# Fitting a minibinder to a deazaflavin-dependent oxidoreductase

How can a small helical protein grip a surface where aspartates and glutamates surround exposed tyrosines? Charged groups prefer water, while aromatic faces invite burial, and a binder must accommodate both. This site belongs to a nitroreductase family deazaflavin-dependent oxidoreductase from Chloroflexota.

Target sequence: MWYNPIIALILRSPLHGMLSSGIMVVTYIGRKSGRTISVPVSYVRDDEDGNVLWTTSLRKRTWWRNLRGEALVTLRLRGKNRPARAEALEDEDEVADALYYYLTLTPSFAKHFDVALDEEGEPVEEDLVRAAQKRVVVRFNLQ

Starting binder, 81 residues: MEERIKELKEKFEKLKKKYPNQKRFEEIIEKLLRKADRLYEKIQKSGGEEREKLEKSLEFTLNLIERFMKYHEKRMKEKAQ

This is the structural model for those sequences.
């Protein structure tokens, strides 16, 4: 079997992890425009429920606002289109809890959220609170 | 604060019996409960500004435990149906 040169390059690069587990496309209906909109997002799969995917976004971004109050979306996930129910968590306490959980799944993302880890590897609480003021978390349930 | 820790430990034990073998959930809550115990003990030996900081950390920790258990219970009920 002959390898595609682009795929071989990706497998030897830091992008390898992104393609195998980290990026999907969320397609939804814009609530103001009625148009179909697609946005690429990083995700982490829940390790206790394979039907649950976690993403984050800065609050200033507009895409997640279309997912308030639960929304049906299509996820382009590892080459397949999957229907899913999306829920945006925007309450600061809920976001802090979700970011804590997110970091139990992928501790290396702590820097991405400006959250330091203490000597026991636990997120610093003040940093989690600050991150929750800047970010939302979107949870997807595959249907 | 001591009674709240006791109540959360009791609720955790009930959840473990009702929904057994939830390894990741159990590991997270056990770690947080141990942290709560350590914070409580440090608070008893502290005063002033240090005590105030420890009390805020304990409150944050207990709130996190409580909310995680509520979310977990909701997930487990949805799966059982």
């Amino acid at each position: 079997m002959w390898y595609n040169p682009i795929i071989a390059l990706i497998l030897r690069s830091p992008l390898h992890g992104m393609l195998s587990s980290g990026i999907m496309v969320v397609t939804y209906i814009g609530r103001k425009s009625g148009r179909t909109i697609s946005v690429p997002v990083s995700y982490v799969r829940d390790d206790e429920d394979g039907n649950v995917l976690w993403t984050t976004s800065l609050r200033k971004r507009t895409w997640w606002r279309n997912l308030r109050g639960e929304a049906l979306v299509t996820l382009r996930l590892r080459g397949k289109n999957r229907p899913a129910r999306a829920e945006a968590l925007e309450d600061e306490d809920e976001v802090a809890d979700a970011l804590y959980y997110y970091l139990t799944l992928t501790p290396s993302f702590a820097k991405h959220f400006d959250v330091a880890l203490d000597e026991e590897g636990e997120p610093v609480e003040e940093d989690l609170v600050r991150a929750a003021q800047k970010r939302v978390v979107v949870r997807f349930n595959l249907q | 604060m001591e009674e709240r820790i006791k109540e959360l430990k009791e609720k955790f034990e009930k959840l473990k019996k009702k929904y057994p073998n939830q390894k990741r959930f159990e590991e997270i809550i056990e770690k947080l409960l141990r942290k709560a115990d350590r914070l409580y003990e440090k608070i008893q030996k502290s005063g002033g500004e240090e005590r105030e900081k420890l009390e805020k950390s304990l409150e944050f920790t207990l709130n996190l435990i409580e909310r995680f258990m509520k979310y977990h219970e909701k997930r487990m009920k949805e799966k059982a149906q």

All structures and binding outcomes here are computed, and none has been measured. Each trial changes the best binder so far, called the parent. Changes come in pairs, so their individual effects are uncertain.

## Trial 1

Problem: What happens with F25V in the binder's helix 2 and F60M in helix 3?

Solution: Predicted binding is weaker. Val25 loses the backbone hydrogen bond to target Glu48. Phe60 covers target Glu125, Leu128 and Val129, whereas Met60 keeps only Glu125, suggesting that a broad ring suits this patch.

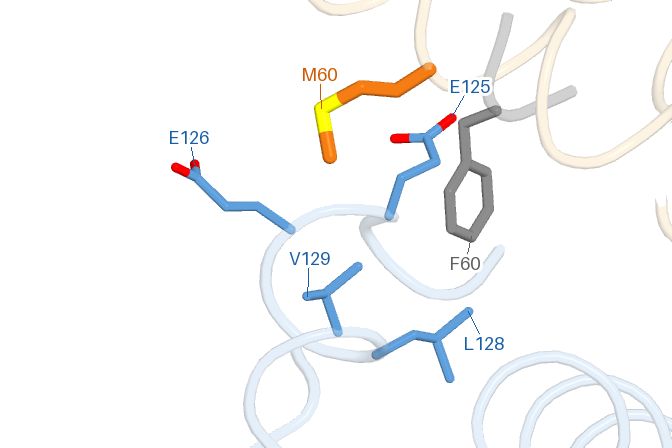
F60M beside target Glu125, Glu126, Leu128 and Val129, with the old side chain gray, the new one orange and target residues blue. Only one of the repeated predictions is pictured each time, with dashes for its possible hydrogen bonds; some don't hold up in repeat predictions, and the text doesn't count them.

## Trial 2

Problem: How do S57K and F60R, both in helix 3, fare?

Solution: They underperform badly in silico, and the binder cannot be placed reliably. Positive charges might complement target Glu125, but they replace Ser57's hydrogen bond to it and Phe60's nonpolar contact.

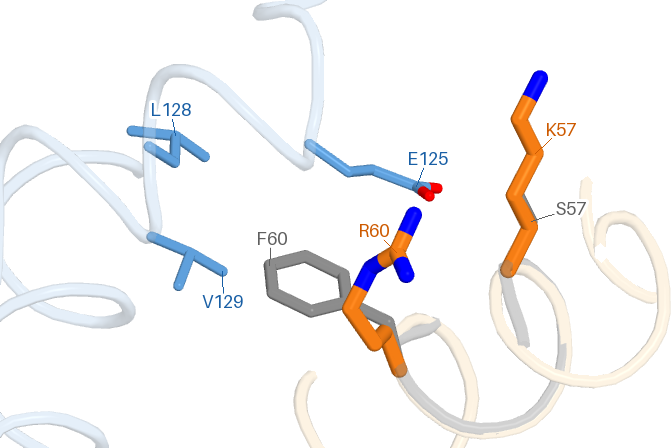
F60R and S57K laid onto the parent's pose, near target Glu125, Leu128 and Val129.

## Trial 3

Problem: What follows from R24D and K31Y in helix 2?

Solution: Predicted binding is much weaker, with no dependable pose. In the parent, Arg24 forms a salt bridge with target Asp47 and hydrogen-bonds to Thr104, while Lys31 pairs with target Glu122. Aspartate probably meets repulsion, and tyrosine cannot supply a salt bridge.

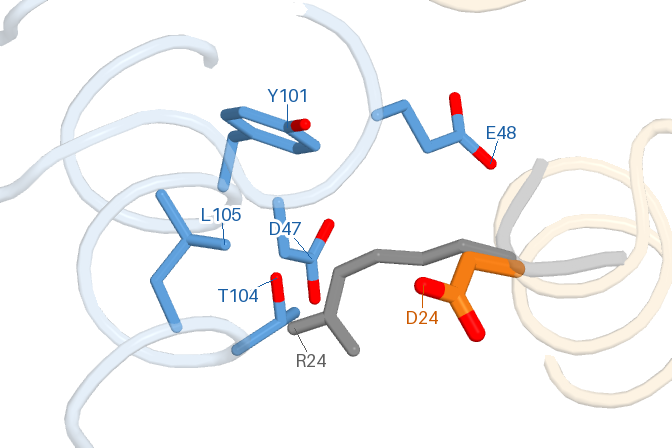
R24D laid onto the parent's pose, near target Asp47, Glu48, Tyr101, Thr104 and Leu105.

## Trial 4

Problem: What if L32W enlarges one side chain while F68G removes another?

Solution: The pair is predicted to be very damaging, leaving the pose uncertain. The parent's Leu32 and Phe68 both rest against target Tyr100. Tryptophan may crowd it, while glycine offers no cover and tends to destabilize helices.

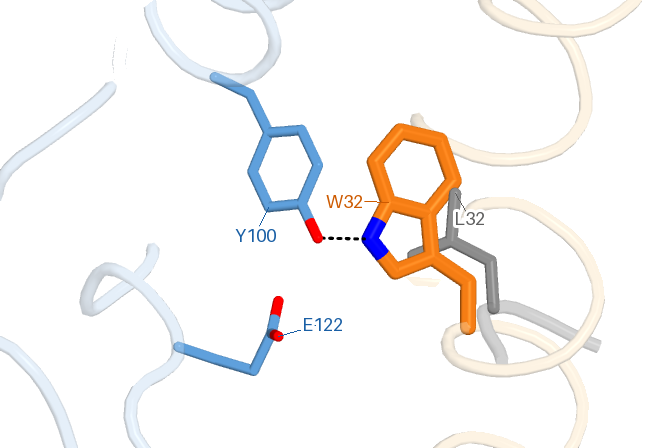
L32W with target Tyr100 and Glu122.

## Trial 5

Problem: How does the binder respond to L32I and R67M?

Solution: Predicted binding falls sharply, and no trustworthy pose emerges. Methionine cannot reproduce Arg67's salt bridge to target Asp97. Isoleucine branches closer to the backbone than leucine and may fit target Tyr100 differently.

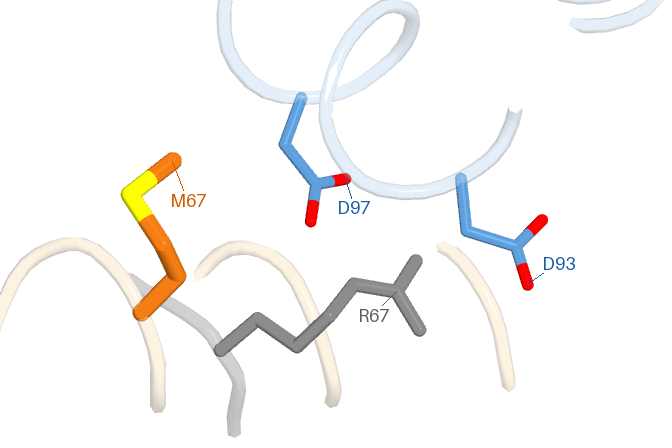
R67M with target Asp93 and Asp97.

## Trial 6

Problem: What do S57D and R67E do in helix 3?

Solution: They underperform severely in silico, without a reliable placement. The parent's Ser57 and Arg67 engage target Glu125 and Asp97, so both new carboxylates would probably face like charges.

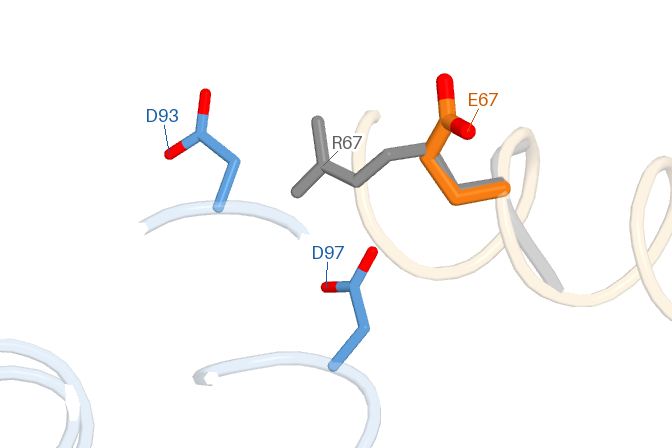
R67E laid onto the parent's pose, near target Asp93 and Asp97.

## Trial 7

Problem: What comes of Q22K in a binder loop and Y71E in helix 3?

Solution: Predicted binding is stronger. Lys22 reaches target Glu48, whereas Gln22 has no lasting contact. Tyr71 grazes target Trp54 and Arg139, and Glu71 only Arg139. Both changes put opposite charges near each other, which may help, although binder Arg75 loses its bridge to Glu48. Both enter the parent.

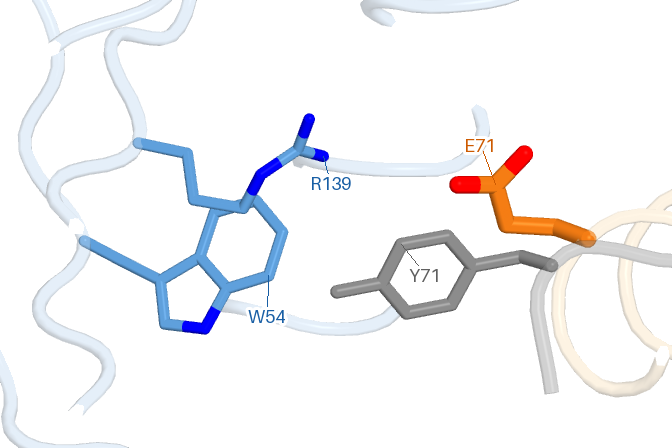
Y71E with target Trp54 and Arg139.

## Trial 8

Problem: How do R38F in helix 2 and R67K in helix 3 compare with the parent?

Solution: Predicted binding is far weaker, and the pose is unresolved. Phenylalanine cannot keep Arg38's salt bridge to target Glu120. Lys67 stays positive but may lack arginine's reach and hydrogen-bonding geometry toward target Asp97.

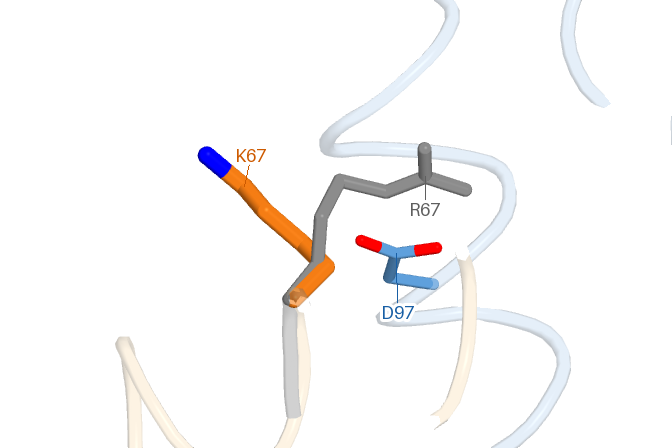
R67K laid onto the parent's pose, near target Asp97.

## Trial 9

Problem: What happens when K22E accompanies K35V in helix 2?

Solution: The combination is predicted to be highly damaging, with no credible pose. Glu22 would bring negative charge toward target Glu48, and valine cannot replace Lys35's salt bridge to target Glu125.

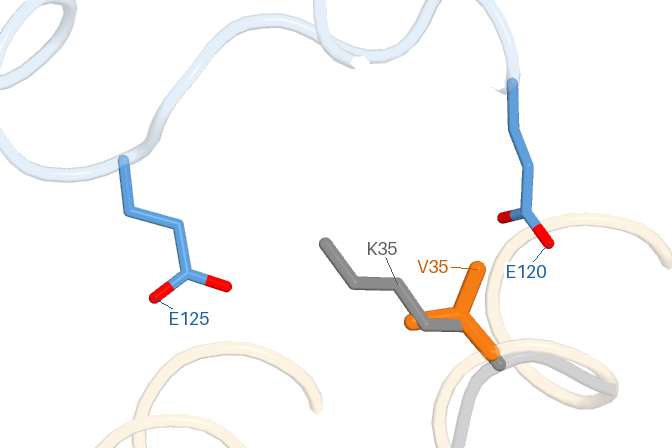
K35V laid onto the parent's pose, near target Glu120 and Glu125.

## Trial 10

Problem: What do L64M and M69Q, both in helix 3, bring?

Solution: The variant greatly outperforms the parent in silico. Met64 lies against target Asp97 and Tyr100, just as leucine does, and neither residue at 69 makes steady target contact. Elsewhere, binder Ile28 gains target Tyr100, and Arg67 adds a salt bridge to target Asp93. Flexible methionine may let the helices settle better, but Gln69 could contribute indirectly. Both changes are carried forward.

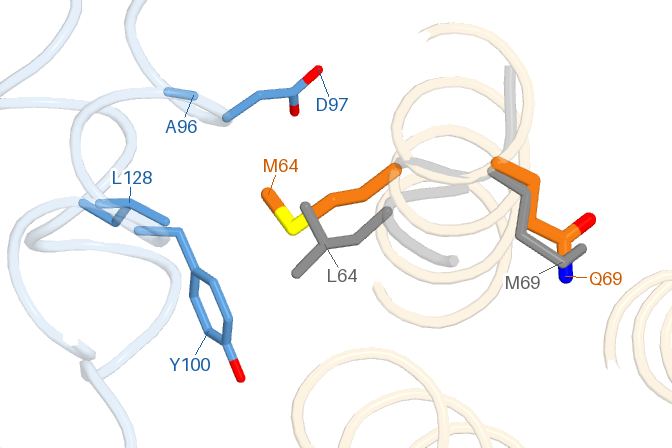
L64M and M69Q with target Ala96, Asp97, Tyr100 and Leu128.

## Trial 11

Problem: How does helix 3 take F60R and M64Q?

Solution: Predicted binding is much weaker. Arg60 bridges to target Glu125 but gives up phenylalanine's contact with Val129. Gln64 only brushes target Asp97 and Tyr100, and binder Leu32 loses Tyr100. The new salt bridge apparently cannot repay the lost nonpolar contact.

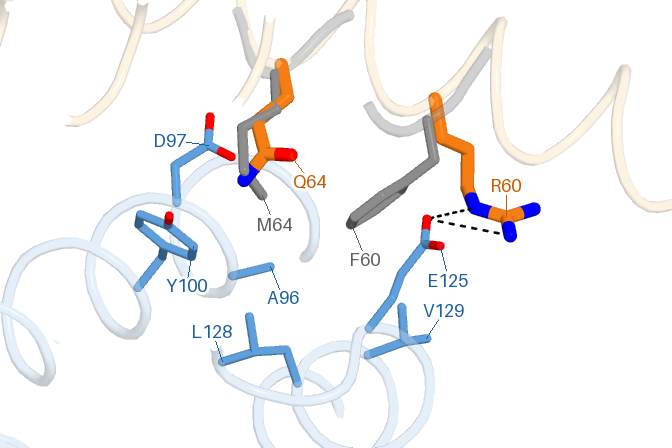
M64Q and F60R with target Ala96, Asp97, Tyr100, Glu125, Leu128 and Val129.

## Trial 12

Problem: What is the effect of R24K and F25D in helix 2?

Solution: The variant underperforms in silico. Lys24 retains most of arginine's contacts, including the bridge to target Asp47, but loses the hydrogen bond to Thr104's backbone. Asp25, like Phe25, scarcely meets the target, yet adds negative charge near an acidic loop. Binder Lys35 also loses target Glu125, and Phe68 loses target Tyr101.

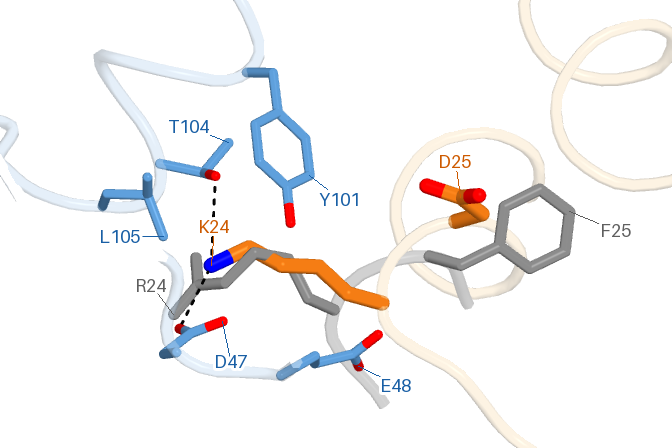
R24K and F25D with target Asp47, Glu48, Tyr101, Thr104 and Leu105.

## Trial 13

Problem: What results from combining K22E and R24D?

Solution: Predicted binding drops steeply. Glu22 sits near target Glu48, and Asp24 near both Asp47 and Glu48. Arg24's salt bridge and hydrogen bonds vanish. That loss and repulsion probably outweigh the bridge binder Arg75 regains with Glu48.

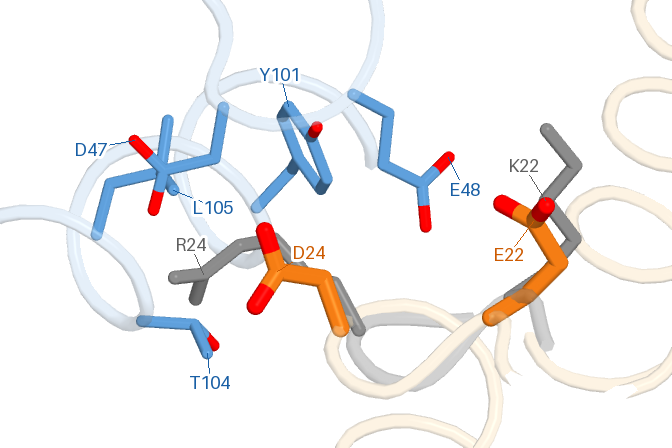
R24D and K22E with target Asp47, Glu48, Tyr101, Thr104 and Leu105.

## Trial 14

Problem: How does I28H in helix 2 fare alongside R67K?

Solution: These changes are predicted to be very damaging. The pose shifts, and His28 keeps target Tyr100 and Thr104 but loses Tyr101. Lys67 bridges to target Asp97 alone, whereas arginine also reaches Asp93. Binder Arg24 loses its hold on target Glu48 and Tyr101, suggesting that the disturbance spreads.

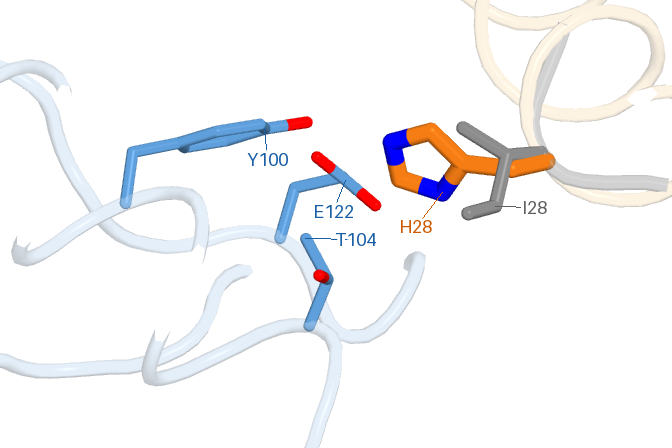
I28H with target Tyr100, Thr104 and Glu122, the parent laid onto the new pose.

## Trial 15

Problem: What if helix 2 carries I28Y and L32V?

Solution: Predicted binding is far weaker. Tyr28 keeps isoleucine's partners, but the shorter Val32 hardly reaches target Tyr100. Binder Arg24 gains a hydrogen bond to target Tyr101 while losing Leu105 and the bond to Thr104's backbone. A bulky ring at 28 may displace its neighbors.

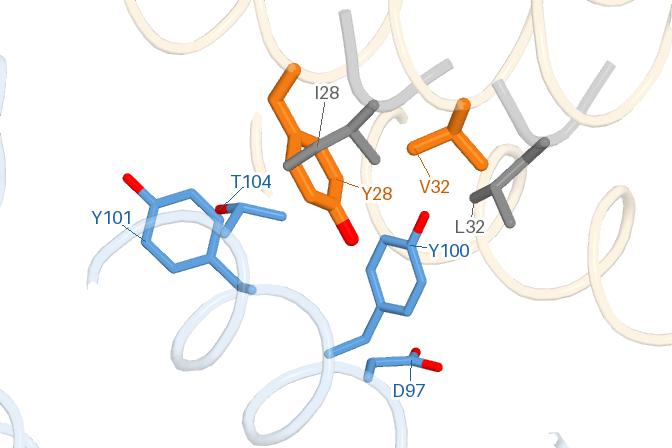
I28Y and L32V with target Asp97, Tyr100, Tyr101 and Thr104.

## Trial 16

Problem: How do two leucines, from M64L and F68L, perform?

Solution: They underperform by a wide margin in silico. Leu64 keeps methionine's partners, while Leu68 retains target Tyr100 but loses phenylalanine's contacts with Asp97 and Tyr101. The Ile28 and Arg67 contacts gained in trial 10 also disappear, hinting that Met64 supports them, though F68L clouds the comparison.

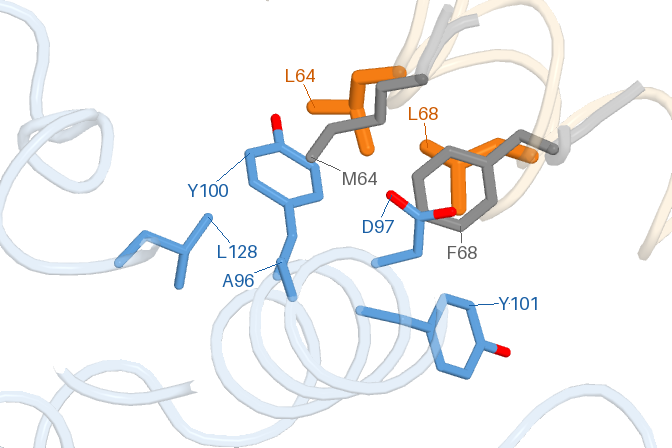
M64L and F68L with target Ala96, Asp97, Tyr100, Tyr101 and Leu128.

## Trial 17

Problem: What happens with K22Y in the loop and R75K in helix 3?

Solution: The pair is predicted to be tolerated, with binding about unchanged. Tyr22, like Lys22 in this parent, only skims target Glu48, so positive charge there seems dispensable. Lys75 avoids arginine's closeness to the like-charged target Arg139 but finds no steady partner. The parent is kept.

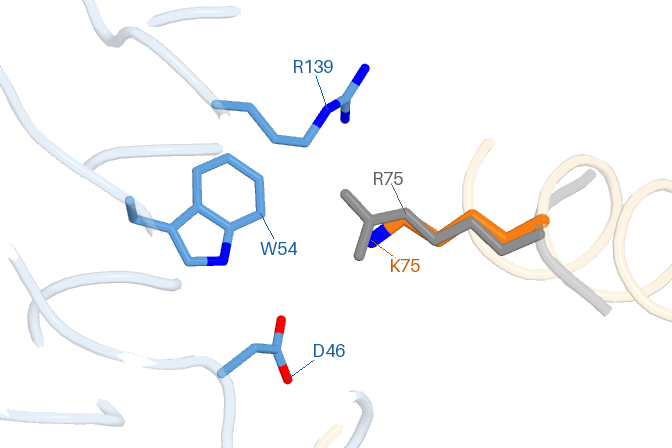
R75K with target Asp46, Trp54 and Arg139.

## Trial 18

Problem: What follows from F60M and R67Y in helix 3?

Solution: Predicted binding is weaker. Met60 preserves the contacts with target Glu125 and Val129. Tyr67 still touches target Asp97 but forms no salt bridge to it or to Asp93, a plausible cost. The contacts do not explain why this setback is milder than those involving Lys67.

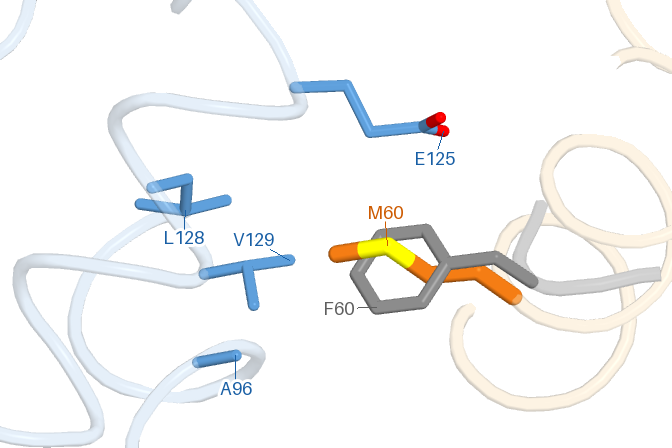
F60M with target Ala96, Glu125, Leu128 and Val129.

## What this target wants from a binder

The best design comes from trial 10 and carries Q22K, L64M, M69Q and Y71E. Its predicted binding is far stronger than the starting binder's, and its interface is modelled with confidence.

Final binder: MEERIKELKEKFEKLKKKYPNKKRFEEIIEKLLRKADRLYEKIQKSGGEEREKLEKSLEFTLNMIERFQKEHEKRMKEKAQ

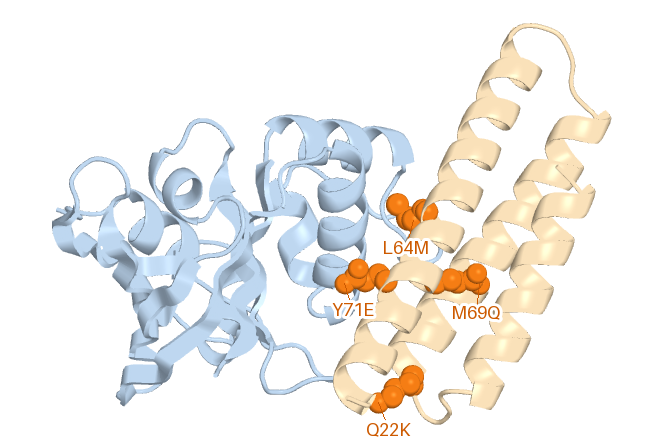
The final complex, with the target pale blue, the binder pale orange and side chains that differ from the start as orange spheres.

The predictions favor a closely fitted nonpolar center. Binder Ile28, Leu32, Met64 and Phe68 gather around target Tyr100, with Ile28 and Phe68 also covering Tyr101. Nearby, binder Phe60 rests on target Glu125 and Val129.

Around that center, they favor positive side chains facing the target's acids. Binder Arg24 bridges to Asp47 and hydrogen-bonds to Thr104, and Arg67 spans Asp93 and Asp97. Binder Lys31, Lys35, Arg38 and Lys79 pair with target Glu122, Glu125, Glu120 and Asp49, respectively. Binder Ser57 hydrogen-bonds to target Glu125, and Glu71 complements target Arg139 with a salt bridge in the final model. Binder positions 22 and 75 appear more forgiving.

Although paired changes leave individual blame uncertain, the predictions argue against acids at binder positions 22, 24, 25, 57 and 67, against polar or ill-sized residues in the center, and against assuming that lysine can stand in for arginine at 24 or 67.